The target was a DUF3237 family protein from Actinomycetota: MSGSVRHHLCSCETPHGQQCPLLRFHAPTRITNRHARGRRRAMIHGMELTPFATLTLETSSEGLHFLGTTPVGLRIIQEIVGARIEGPRISASLKGAAAADWLAVDAAGVATFDIRMTLVTDDGAILYLRYEGRADWSEGLGKGPIDAAFWFEAGDERYTWLNALLPVGQGRTTAGGAIVYELFQLA

The starting design was a 69-residue minibinder: GKILDFAKEKLKDFLRENPNFGIQGYLEVYNALLENYGDELTEQEIEQTAIRAFELAKAELRKERAARQ

Predicted starting complex, target first:
């Protein structure tokens, strides 16, 4: 009965950053950012993930289209009928109908996600959001979390700070069928 | 045929109760086809049947909703 799955990060919180061949340094001697938190994360030179926002996507089976097996695997296109991103510095919702996920699942069960959408902030700025993701769905379509990276474009000066971010997150389905990503940024 | 109708009706039942879980519905129908007809159909035929059933189920559910206007 165990539908369970370990969380992806079960044991990996232990590892240290090691693999960064592009690790360069920053010498932000401007420091002061150290807080008295006494944190002990084995981070690479102060790099850590901090919460950025929550993204919730609404889909429907009406907008779910299977093409069958193509050269890239089982091609699935999932229209997105609603979206909300909510965080301390951004509150925005899906604008328009030009949003979908061009999903493919290869023969080994690796799913790849390619999604784009237009958002409008509660105070009226138009944003572009794109993300790309991967999931191990070898035990069944939809069975496994989605790891993804997110890119924004903003021309409104209130939101141009988004242009330099590269948040990451892991998606999961809620009991109501929505897909939720908690997004984190490098600090 | 009978196989397609079996798949379509099973998927309609699932999607009525789970309108946002289409991928799971597809998987359940695929697996049911494999279990009940795997000696008769290739995997490609099962996939094609499940896809056709999915599109027919969506179309029939859309007609049912429109008829309730």
């Amino acid at each position: 009965m165990s539908g369970s799955v370990r969380h992806h990060l079960c044991s990996c919180e232990t590892p240290h950053g090691q693999q960064c061949p592009l690790l360069r340094f920053h010498a932000p001697t401007r420091i002061t950012n150290r807080h008295a938190r006494g944190r002990r994360r084995a981070m690479i030179h102060g790099m850590e993930l901090t919460p950025f926002a929550t993204l919730t996507l609404e889909t429907s089976s009406e907008g779910l289209h299977f093409l069958g097996t193509t050269p890239v695997g089982l091609r699935i296109i999932q229209e997105i009928v609603g979206a909300r991103i909510e965080g301390p510095r951004i509150s925005a919702s899906l604008k328009g109908a030009a949003a979908a996920d061009w999903l493919a699942v290869d023969a080994a069960g690796v799913a790849t996600f390619d999604i784009r959408m237009t958002l409008v902030t509660d105070d009226g700025a138009i944003l572009y959001l794109r993300y790309e993701g991967r999931a191990d769905w070898s035990e069944g379509l939809g069975k496994g979390p989605i790891d993804a990276a997110f890119w924004f474009e903003a021309g409104d000066e209130r939101y141009t700070w988004l242009n330099a971010l590269l948040p990451v997150g892991q998606g999961r389905t809620t009991a109501g069928g929505a897909i939720v990503y908690e997004l984190f940024q490098l600090a | 045929g009978k196989i397609l109708d079996f798949a379509k009706e099973k998927l309609k039942d699932f999607l009525r109760e789970n309108p946002n879980f289409g991928i799971q519905g597809y998987l359940e129908v695929y697996n049911a086809l494999l279990e009940n007809y795997g000696d008769e159909l290739t995997e490609q035929e099962i996939e094609q049947t499940a896809i056709r059933a999915f599109e027919l189920a969506k179309a029939e559910l859309r007609k049912e909703r429109a008829a309730r206007q």

The site centred on a target strand carrying the hydrophobic L64 and F66. Polar loop residues flanked it, S61 and E62 at one end and T69 at the other, and two more target loops, around L141 and G176, lay close by. The binder met this surface with its second and third helices and the loop after its first. Every structure and every effect on binding described here was computed, not measured.

The first mutant was F54T. In the starting design, F54 on the binder's third helix lay against target L64 and F66. Swapping in threonine gave a weaker predicted binder. T54 reached only target F66, and binder E47 lost its hydrogen bond to the backbone of target T69. Threonine was probably too small to cover the hydrophobic patch.

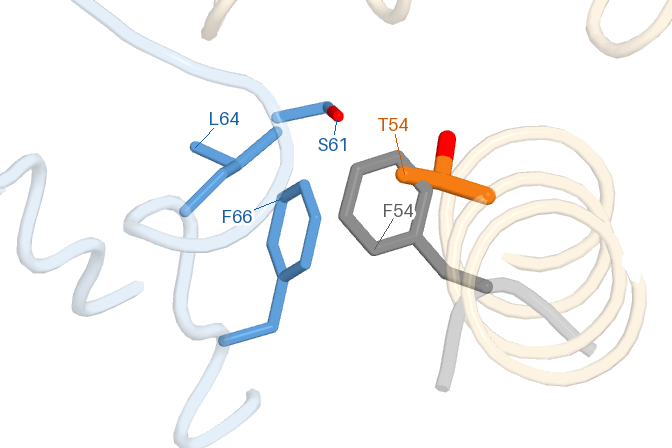
F54T beside target S61, L64 and F66, with the old side chain gray, the new one orange and target residues blue. Here and below, any dashes link polar atoms that lie close in one sampled model; the text follows the consensus of the predictions, so the two can differ.

Next came L15K+P19I+R62M. Binder L15 had grazed target S61, P19 had hydrogen-bonded to that serine through its backbone, and R62 had formed a salt bridge with target E62. With these substitutions, the modelled association seemed to deteriorate. The binder moved, and neither K15 nor I19 held target S61. M62 still rested against target E62 but had no charge to pair with it. Either loss could have contributed.

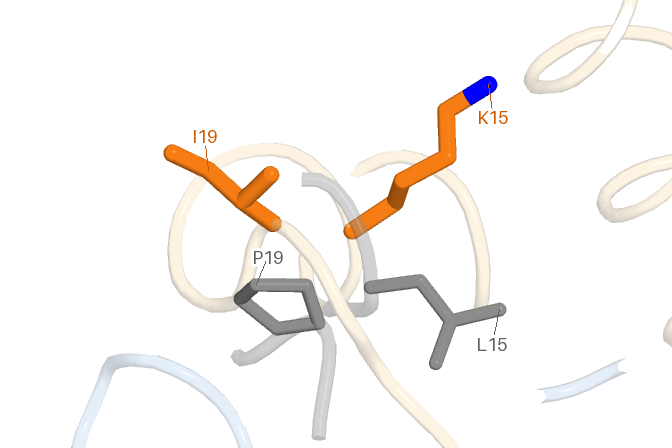
P19I and L15K, with the old binder laid onto the new pose and no target residue near enough to draw.

N20P changed a binder loop residue that had brushed target T59 to S61, G176 and G177. In a word, the prediction was worse. P20 kept only a faint contact with target G176. Proline restricts the backbone and cannot donate a hydrogen bond, which may have suited this loop poorly, despite new contacts elsewhere.

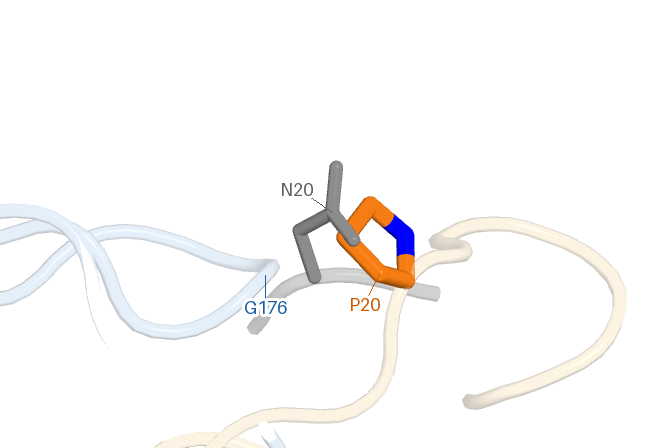
N20P near target G176, with the old binder laid onto the new pose.

E47Q altered a third-helix glutamate that had hydrogen-bonded to both the side chain and backbone of target T69. Its predicted affinity came out ahead of the starting design's. Q47 kept both bonds and settled against target G68, while binder N20 gained a bond to the backbone of target G176. A neutral amide has the same reach as glutamate and probably cost less to withdraw from water. This mutant became the working design.

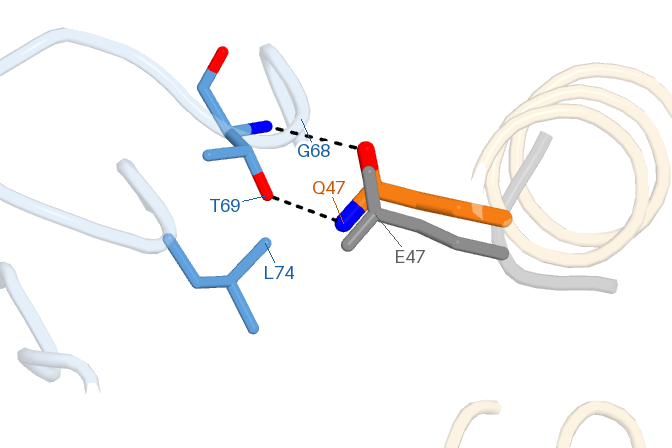
E47Q with target G68, T69 and L74.

F21S+Q47K+K58Q changed that glutamine along with binder F21, which lay across target A175 to G177, and K58, which bonded to the backbone of target E62 and L64. The binder ended up far weaker in the prediction. It shifted, S21 only skimmed the target, and K47 found no lasting partner, although Q58 bonded to target S61 and E62. Disturbing several anchors together was the likely cause.

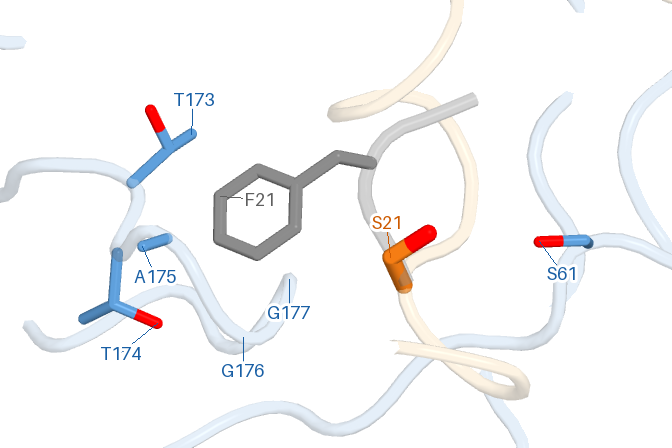
F21S with target S61 and T173 to G177.

D13N involved a first-helix residue with no persistent hold on the target. Here the computed association seemed to deteriorate sharply. N13 made no contact either, yet the binder moved, separating its I23 from target L141 and its Q47 from target G68. The contacts did not explain why so small a change had this effect.

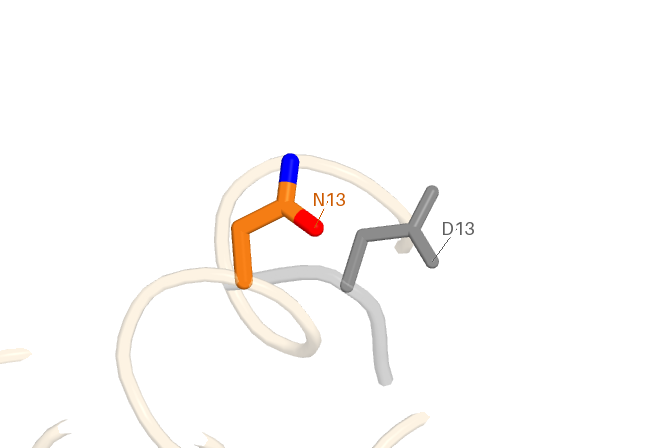
D13N, with no target residue near enough to draw.

E55R reversed the charge of a third-helix residue that had only grazed target L64 and H65. The model's verdict was much worse. R55 engaged nothing, the binder was displaced, and the bonds from its P19 and G22 to target S61 disappeared. E55 may have helped indirectly, perhaps by balancing the positive residues along its own helix.

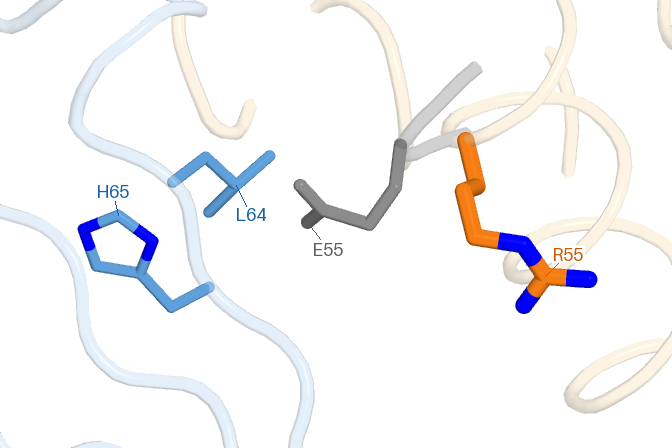
E55R beside target L64 and H65.

I23V+K58R+R62K made three conservative substitutions. Binder I23 had nestled against target L64 and L141, K58 had bonded to the target backbone, and R62 had paired with target E62. Predicted affinity came out behind the working design's. In an altered pose, R58 still bonded to the backbone, but V23 lost both leucine contacts and K62 lost the salt bridge. Similar chemistry apparently did not make up for different reach and shape.

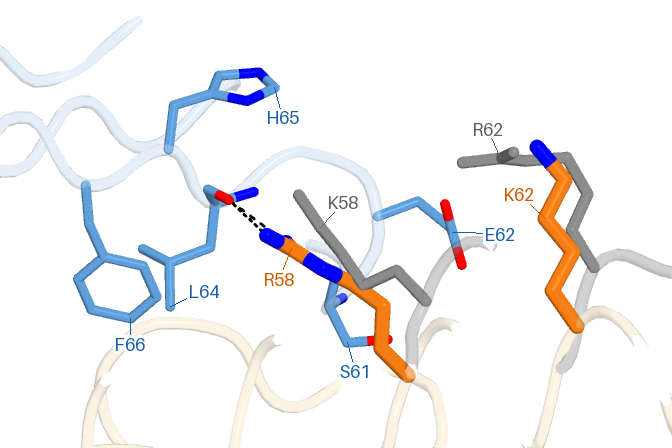
K58R and R62K with target S61, E62, L64, H65 and F66.

Q47H returned to the binder glutamine that sat against target G68 and bonded to T69. Swapping in histidine left a much weaker predicted binder. H47 lay against target L74 instead, and the binder moved, giving up its P19 and G22 bonds to target S61. The shorter, stiffer side chain probably could not reproduce the bonding geometry open to glutamine and glutamate.

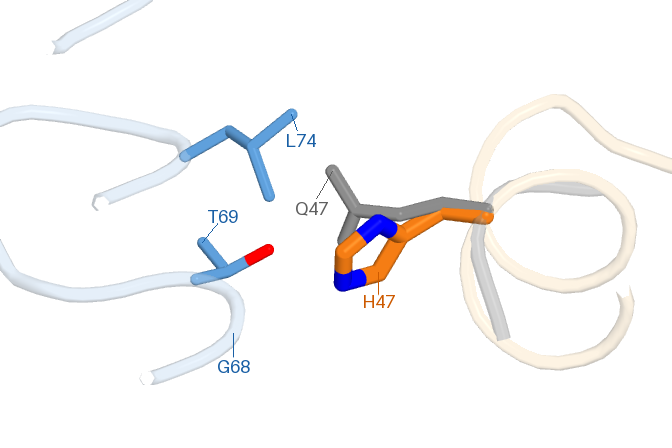
Q47H with target G68, T69 and L74, the old binder laid onto the new pose.

P19N+Y26G+I51K replaced the binder proline bonded to target S61 and two residues, Y26 and I51, that pressed against target F66. With this combination, the modelled association seemed to worsen. The binder repositioned, N19 had no stable partner, and G26 and K51 hardly reached target F66. Removing one ring and putting a charge beside the target's phenylalanine plausibly weakened the hydrophobic centre.

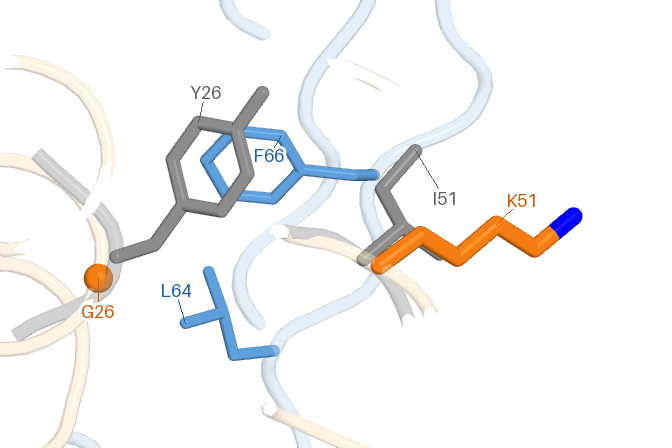
Y26G and I51K with target L64 and F66, the old binder laid onto the new pose.

In N20H+F54Y+R62Y, the outgoing binder residues had supplied a bond to target G176, cover for target L64 and F66, and a salt bridge to target E62, respectively. The prediction was far worse. Y54 kept the hydrophobic contacts and added target S61, but the binder shifted, H20 lost the bond and Y62 lost contact altogether. The missing polar contacts or the added hydroxyl could each have been responsible.

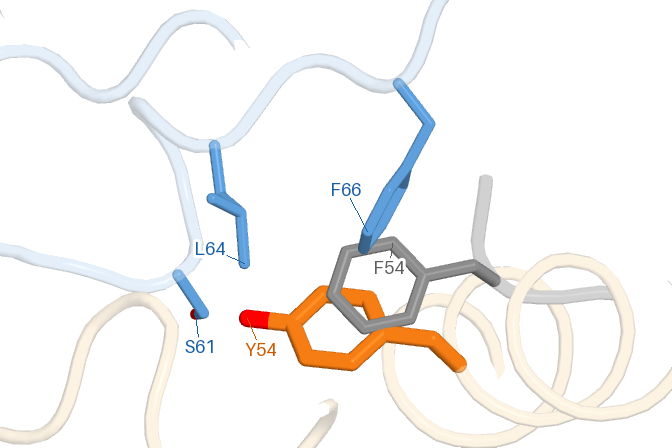
F54Y with target S61, L64 and F66.

F21G+Q47L+E55D changed the binder's ring on target A175 to G177, its amide on target T69, and the glutamate skimming target L64 and H65. Computed affinity fell far behind the working design's. In the rearranged complex, G21 scarcely met the target, D55 made no steady contact, and L47 turned to target L74. Leucine's side chain cannot hydrogen-bond, so losing target T69 was again a likely contributor.

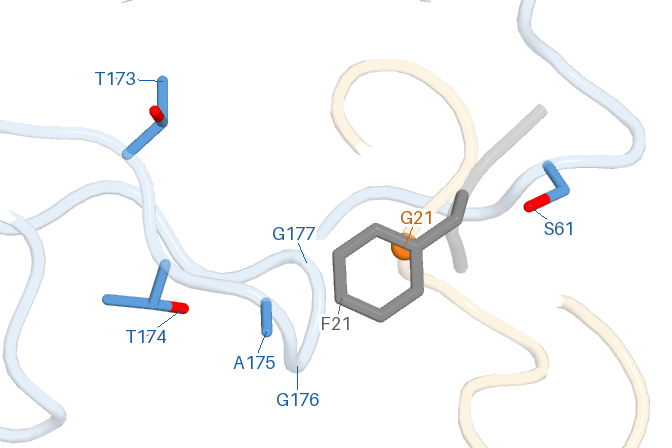
F21G with target S61 and T173 to G177.

F21L+L27D+N31Q replaced the same phenylalanine and two second-helix residues: L27, which had grazed target L141, and N31, which had no regular partner. These substitutions gave a stronger predicted binder. L21 retained contact with target G177, and Q31 stayed clear. D27 fitted against target G140 and L141 and hydrogen-bonded to the L141 backbone, while binder Y26 also closed on that leucine. A firmer grip on this loop may have outweighed the loss of the bond between binder N20 and target G176, though no substitution was tested alone. All three were carried into the working design.

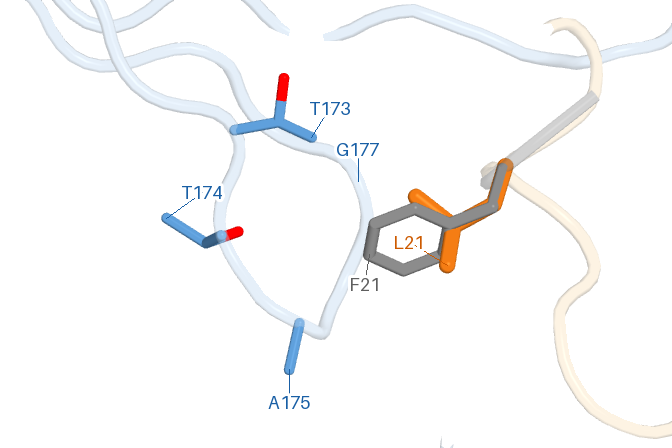
F21L with target T173, T174, A175 and G177, the old binder laid onto the new pose.

F14I+L21F+E28D restored phenylalanine where binder L21 touched target G177, and changed two residues with no sustained target contact. The modelled association seemed to hold. I14 and D28 stayed out of the interface, F21 only brushed the target loop, and binder N20 regained its bond to target G176. Position 21 apparently accepted either hydrophobic residue, hinting that leucine had not driven the previous gain. The working design was unchanged.

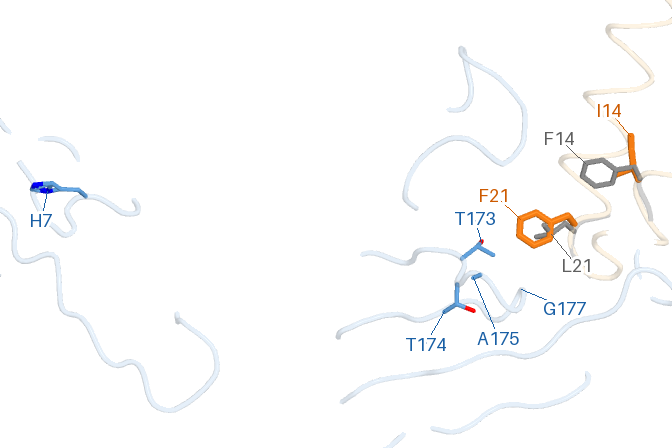
L21F and F14I with target H7, T173, T174, A175 and G177.

K10A shortened a first-helix lysine that had no consistent target contact. In a word, the prediction was neutral. A10 also stayed off the target, suggesting that the lysine contributed little, and the substitution was not kept.

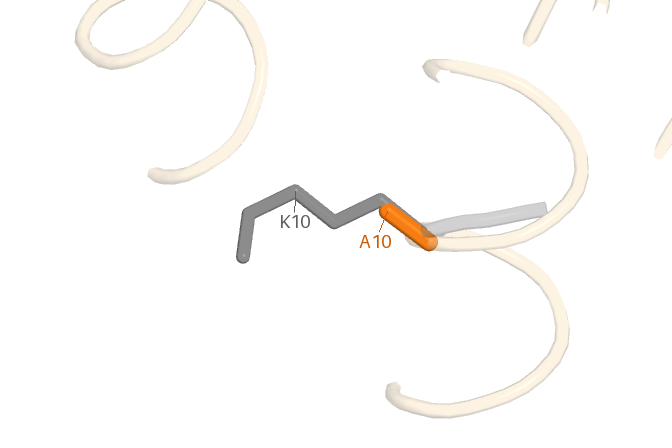
K10A, with the old binder laid onto the new pose and no target residue near enough to draw.

The best design was therefore F21L+L27D+N31Q+E47Q, predicted to bind far better than the start, with a confidently modelled interface: GKILDFAKEKLKDFLRENPNLGIQGYDEVYQALLENYGDELTEQEIQQTAIRAFELAKAELRKERAARQ

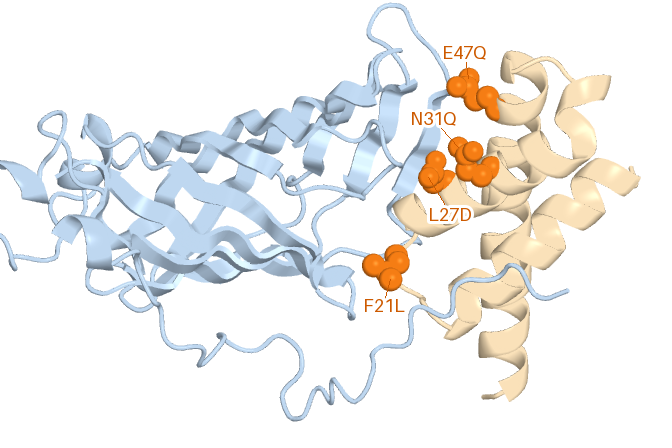
The final complex, with the target pale blue, the binder pale orange and side chains that differ from the start as orange spheres.

The predictions favored substantial hydrophobic side chains at binder positions 23, 26, 51 and 54, covering target L64, F66 and L141, with leucine or phenylalanine at 21 against target G177. Polar contacts ringed this centre. Glutamine was the preferred residue at binder 47 for bonding to target T69, and the best design placed aspartate at 27 against the target L141 backbone. It also kept binder P19 and G22 bonded to target S61, K58 bonded to the target backbone, and R62 and R65 paired with target E62.

The predictions argued against threonine at binder 54, proline at 20 and histidine at 47. Mutants that stripped the side chain at 21 or replaced R62 also fared badly, though always alongside other substitutions. They favored leaving binder D13 and E55 alone too, since a residue with little or no target contact was not necessarily safe to change.